# Fitting a nanobody to a greasy, acid-fringed site on an HPt domain

Exposed phenylalanines and leucines invite nonpolar packing, but when glutamates and aspartates lie among them, a binder must cover the greasy surface while accommodating negative charge. A largely helical site on an HPt domain-containing protein from Rhodobacterales posed this problem to a nanobody.

Target: MGQIYQICAGQAVAVGVDYEVIRNLKTAVGEAQYEEIAEAAAFNLADRLGRLERALREGDLTMTYRHALNICGVASQIGLVDVAKVASDVMTCTREGNMEGLSAVIGRLNRVAEASLFSVFELEA

Starting nanobody: DVQLQASGGGSVQAGGSLRLSCVASQNIFSTMNTGWYRQVPGSQRERVALIIVSIKLYAGSVEGRFTISRDNAKNSIYLQMNNLKPEDSAVYYCRASRGTSYWGQGTQVTVSS

Here is the predicted structure of the unmutated complex.
């Protein structure tokens, strides 16, 4: 509870968002459709993070890799470049069999994803 | 046909608390993005708090004071609002969305100085 709250309060890492990807998507489909796409992607991202953690707990490195790949793709689609980068690091750690690194980088993925989701759904100040 | 019913609004003095409830006619809150929005007349509706699967997100202006929660057994989401300020006065709407969007009818919150 406290860890998630601190990350959401912006105590965590600075997160990169590719605003050109976002602007191009909004231009192509309109603001309302962009919001629907972003909300669907956010749900998918959050769901995949849970599945990734379960796959790791079960020792299923094939599914750990596949969930990380999907997270990377979804994050890239909506401009969440730091999420995509850390998801790629999960894929690398999984491929190399680096279990100690894998646990650490998945922790980082969770923190970056929460911060990045907050920025996508940023409410007007 | 899904209906969302918001309730729990009212008038309180600054520093007070209120708890908003939103009941859905069907079990939808476990499978959709859900949350609370608010609107002051003449302004755009703004997001206040969201639940995305298990991740909770808050507007900066309410963080630390408001808590969103979900009770799937009661088909309900809640917004606990503590340390209320006059700028929190608005009509509060619950929402569920994932491809399709459902809105509650709103509940008025008024915070006096």

All structures and effects on binding here were computed, so they are plausible guesses rather than measurements. Numbering is sequential along each chain, not by an antibody scheme. Each variant was built on the best design so far, called the template.

## N33V+I52L+V53F

In CDR1, binder N33 hydrogen-bonded to the backbone of target E39 and touched F43. In CDR2, I52 lay against target A42 and F121, and V53 against F43, A46 and D47. These swaps seemed to hurt predicted binding badly. No reliable pose emerged, so neither the lost polar group nor the added bulk could be singled out.

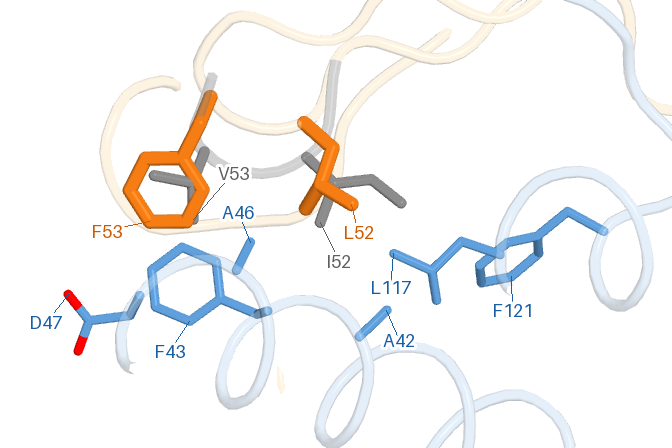
V53F and I52L near target A42, F43, A46 and F121, with old side chains gray, new ones orange and target residues blue. Throughout, dashed lines are the polar contacts of just the one model drawn; only those that persist from model to model count as bonds in the text.

## S97D

Binder S97, in CDR3, hydrogen-bonded to target E39. For the S97D variant, predicted affinity fell far below the template's. The binder could not be placed with confidence, but replacing a hydroxyl with a carboxylate beside a glutamate probably turned attraction into repulsion.

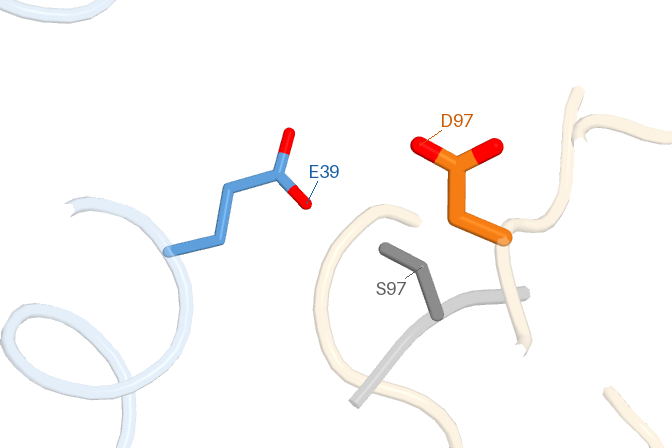
S97D beside target E39.

## I55V

Binder I55, in CDR2, rested on target A46. Modelled binding after I55V was about unchanged, and the template stayed. Valine only grazed target A46, E114 and L117, suggesting that isoleucine's extra carbon contributed little.

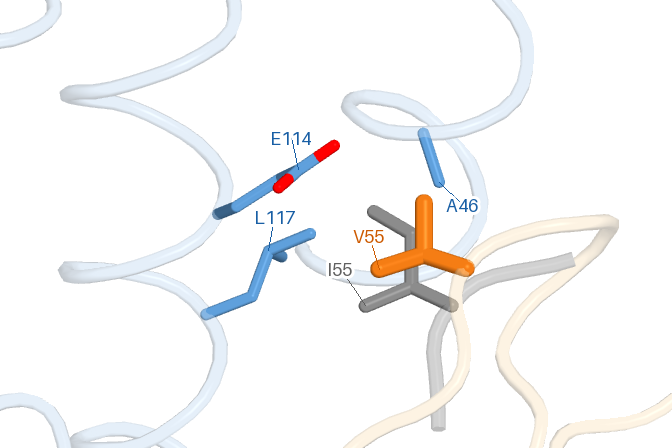
I55V with target A46, E114 and L117.

## I55T

The same isoleucine over target A46 next became threonine. With I55T in place, the binder was predicted to underperform the template by a wide margin. Threonine made only glancing contact with A46. Since the similarly sized valine was tolerated, the likely cost was a hydroxyl in a nonpolar spot.

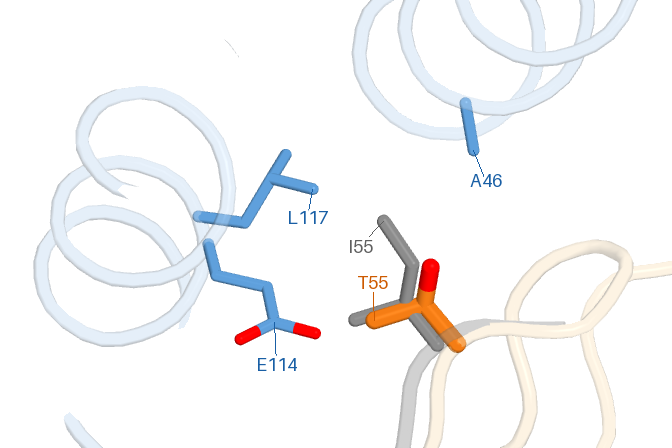
I55T with target A46, E114 and L117.

## T31S+N33I+L50I

Binder T31 brushed target F43, N33 met F43 and the E39 backbone, and L50, in CDR2, leaned on target F121. The combination seemed to help predicted binding greatly and became the template.

S31 and I50 kept their predecessors' contacts, while I33 traded the hydrogen bond for packing against E39. Binder I52 gained target A46, although binder E46 came near the like-charged target E124. Better nonpolar fit may explain the gain, but no swap was tested alone.

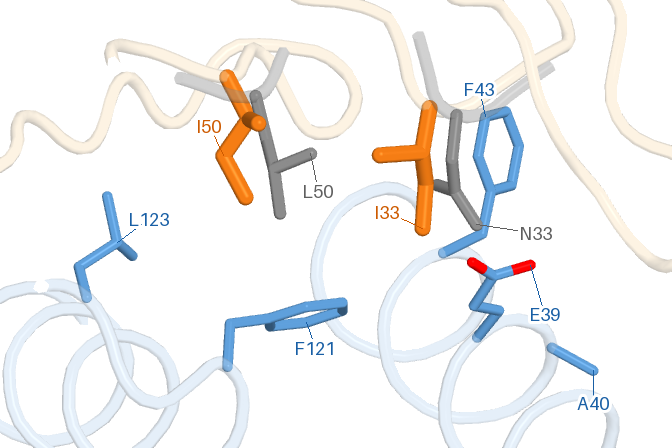
N33I and L50I with target E39, F43, F121 and L123.

## A59E

Binder A59, in CDR2, sat just within reach of target L123 and E124. For the A59E variant, computed affinity dropped steeply. Glutamate added no firm contact, and binder L57 lost target F118. An acid was probably unwelcome so near E124.

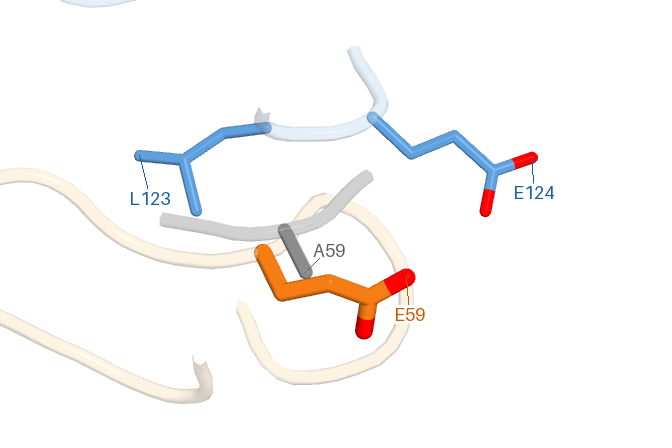
A59E beside target L123 and E124.

## I52M

Binder I52 nestled among target A42, A46 and F121. Predicted binding after I52M was sharply reduced. Methionine kept A42 and F121 but exchanged A46 for L117. Its long, flexible chain may have filled this space less snugly than branched isoleucine.

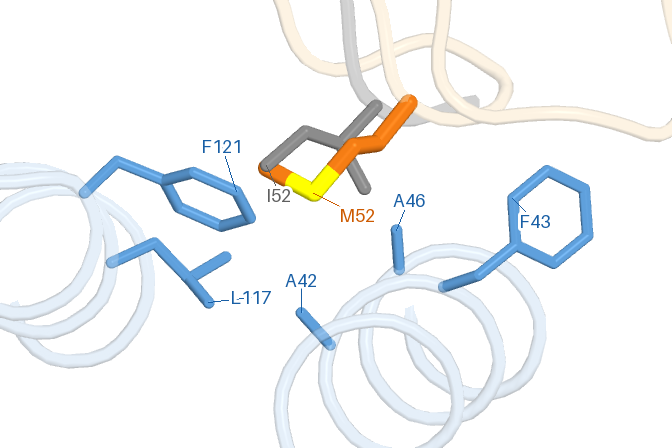
I52M among target A42, A46, L117 and F121.

## I33V

Binder I33 lay against target E39. With valine in its place, the binder was expected to underperform the template. V33 still touched E39, and both it and binder I52 gained target F43, so the contacts did not explain the decline.

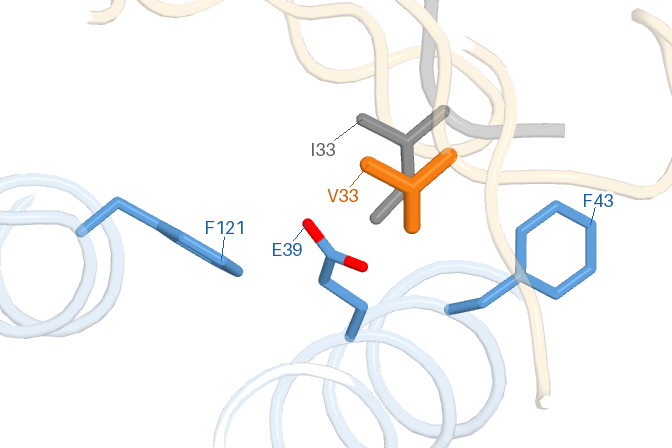
I33V with target E39, F43 and F121.

## S31Y+I33L+S97F+G99E

Binder S31 skimmed target F43, I33 and S97 engaged target E39, and G99, in CDR3, lightly touched E36 and E39. These swaps appeared to do heavy damage to predicted binding.

Y31 remained peripheral, L33 and F97 pressed against E39, and E99 found no lasting partner. Losing the serine's hydrogen bond was a plausible cause, consistent with S97D, though the added acid or the other swaps could have contributed.

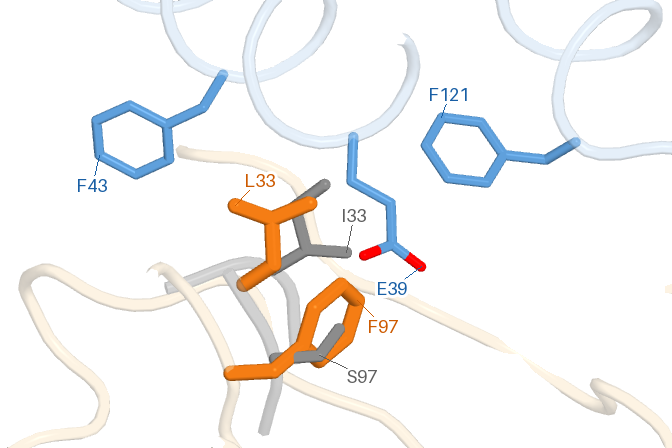
I33L and S97F with target E39, F43 and F121.

## S30T+S31T+I33N+V53A

Binder S30 and S31 grazed target F43, I33 touched E39, and V53 covered F43, A46 and D47. For this variant, predicted affinity fell relative to the template.

N33 regained its hydrogen bond to the E39 backbone and touched target F43 and F121, while the other swapped positions kept their partners. A polar residue at 33 or a smaller one at 53 may have been responsible.

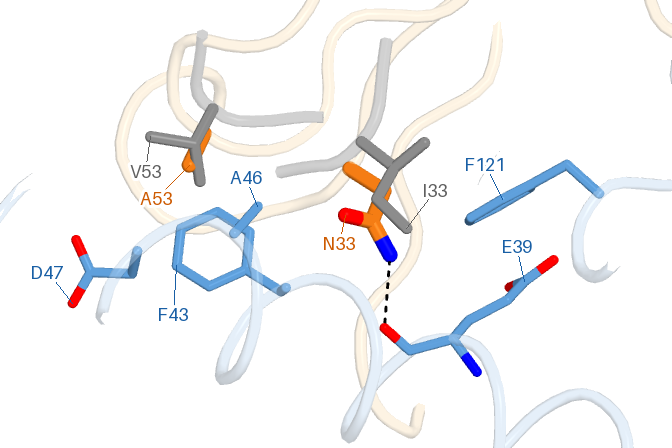
V53A and I33N with target E39, F43, A46 and D47.

## V53F+L57M+A59N+R98Y

Binder V53 covered target F43, A46 and D47, and L57 spanned L117, F118 and L123. Binder A59 bordered target L123 and E124, while R98, in CDR3, leaned on F43. Modelled binding after these swaps was greatly reduced.

Yet F53 kept its partners, M57 added target F121, and Y98 added target A40 and a hydrogen bond to N44. N59 only brushed L123. The contacts left the loss unexplained, although V53F had now appeared in two poor variants, hinting at crowding.

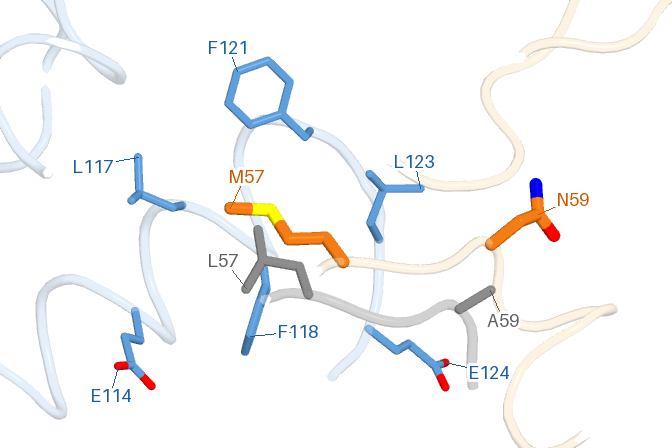
L57M and A59N with target L117, F118, F121, L123 and E124.

## Y58H

Binder Y58, in CDR2, made marginal contact with target F118, L123 and E124. With Y58H in place, the binder was predicted to outperform the template, and it was carried forward.

Histidine itself hardly touched F118 and L123. However, binder G60 shifted its backbone hydrogen bond from target E124 to L123, and binder S61 formed one with A125. Binder E46 no longer sat near E124, though L57 lost F118. The smaller ring perhaps let the target's tail settle more comfortably along the binder's backbone.

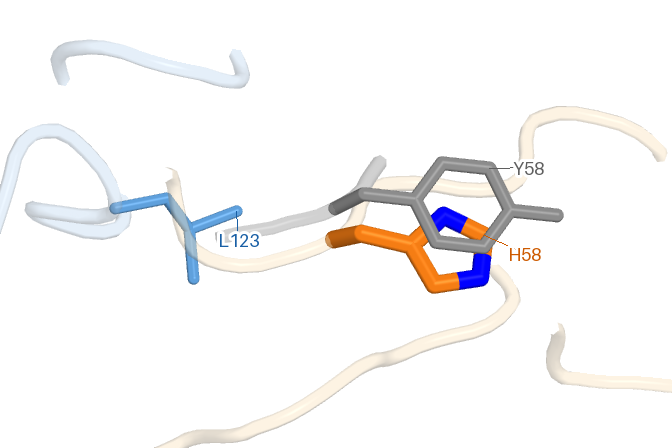
Y58H beside target L123.

## V53A

Binder V53 still rested on target F43, A46 and D47. Taken alone, V53A seemed to hurt predicted binding. Alanine reached the same residues and binder I52 gained F43, but the shorter side chain presumably buried less surface.

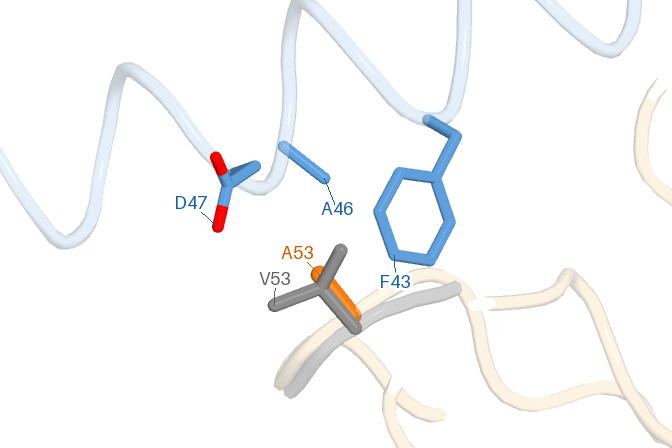
V53A with target F43, A46 and D47.

## S31K

Binder S31 lay at the fringe of target F43. For the S31K variant, computed affinity stayed level, and the template was retained. Lysine made equally scant contact, probably pointing its charge into solvent.

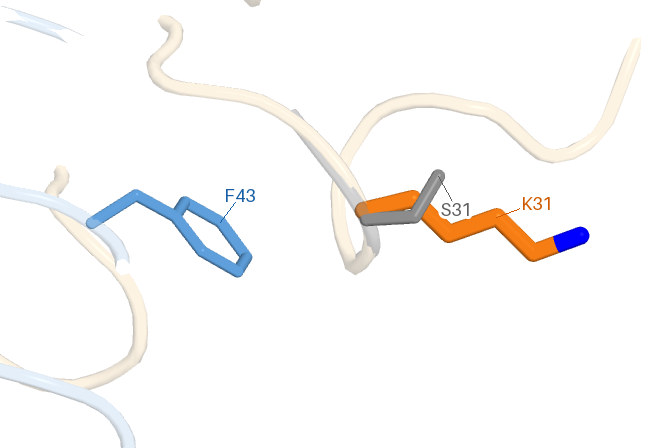
S31K beside target F43.

## I33F+I50L+V53A+A59M

In the template, binder I33 touched target E39 and F43, I50 met F121, V53 covered F43, A46 and D47, and A59 grazed L123. Predicted binding after these swaps was improved, making this the new template.

F33 bridged target E39 and F121, M59 lay against L123 and A125, and L50 and A53 kept the same partners. Binder I52 gained target F43 and I55 gained E114, while binder R47 lost L123 and R98 lost F43. Since V53A alone had been unfavorable, the larger residues at 33 and 59 may have offset its cost or changed the fit around it.

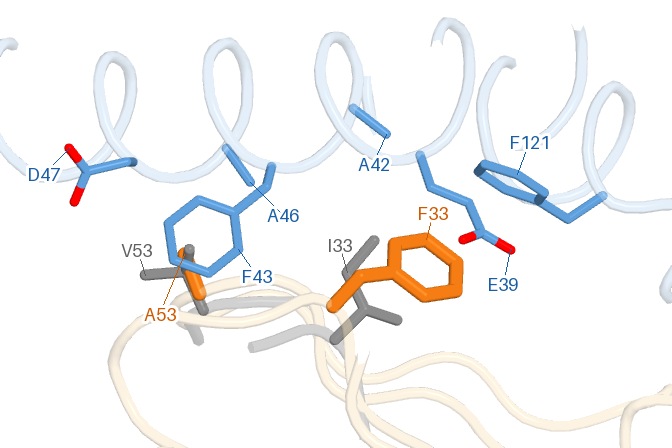
V53A and I33F with target E39, F43, A46, D47 and F121.

## I52P

Binder I52 now contacted target A42, F43, A46 and F121. With proline there, the binder fell far short of the template in predicted binding. No dependable pose was found. Proline lacks an amide hydrogen and restricts the backbone, so it probably distorted CDR2 as well as removing central packing.

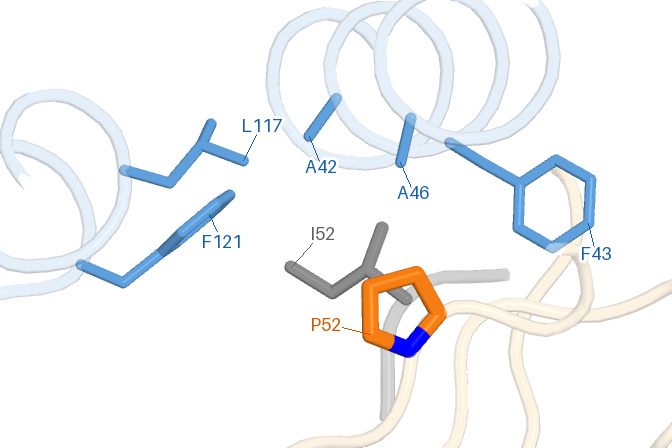
I52P laid onto the template's pose, with target A42, F43, A46, L117 and F121.

## The resulting design: T31S+N33F+V53A+Y58H+A59M

The best design came from T31S+N33I+L50I, then Y58H, then I33F+I50L+V53A+A59M, which restored the original leucine at 50. It was predicted to bind far better than the starting nanobody, with a confidently modelled interface.

Final nanobody: DVQLQASGGGSVQAGGSLRLSCVASQNIFSSMFTGWYRQVPGSQRERVALIIASIKLHMGSVEGRFTISRDNAKNSIYLQMNNLKPEDSAVYYCRASRGTSYWGQGTQVTVSS

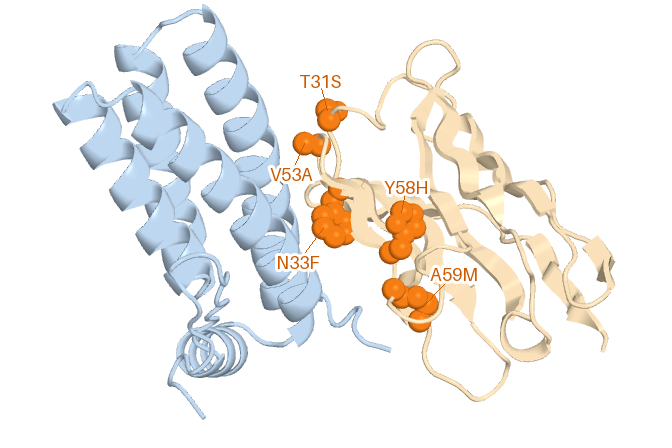
The final complex, with the target pale blue, the binder pale orange and side chains that differ from the start as orange spheres.

## What this target wants from a binder

The predictions favored a nonpolar core over target A42, F43, A46, L117 and F121. On the binder, that meant isoleucine at 52, isoleucine or valine at 55, and aliphatic support from 50 and 57. Isoleucine or phenylalanine at 33 featured in the improved combinations. At 53, valine beat alanine in isolation, although the best design carried alanine.

Around that core, target E39 was met by a hydrogen bond from binder S97 and a salt bridge from R95, while framework R47 hydrogen-bonded to the backbone of target F121. Along the target's tail, the favored arrangement combined binder H58, a nonpolar M59 and backbone hydrogen bonds from G60 and S61.

The predictions disfavored acids at binder 59 or 97, threonine at 55, and methionine or proline at 52, and they cast doubt on phenylalanine at 53. A positive charge at peripheral position 31 brought no expected benefit.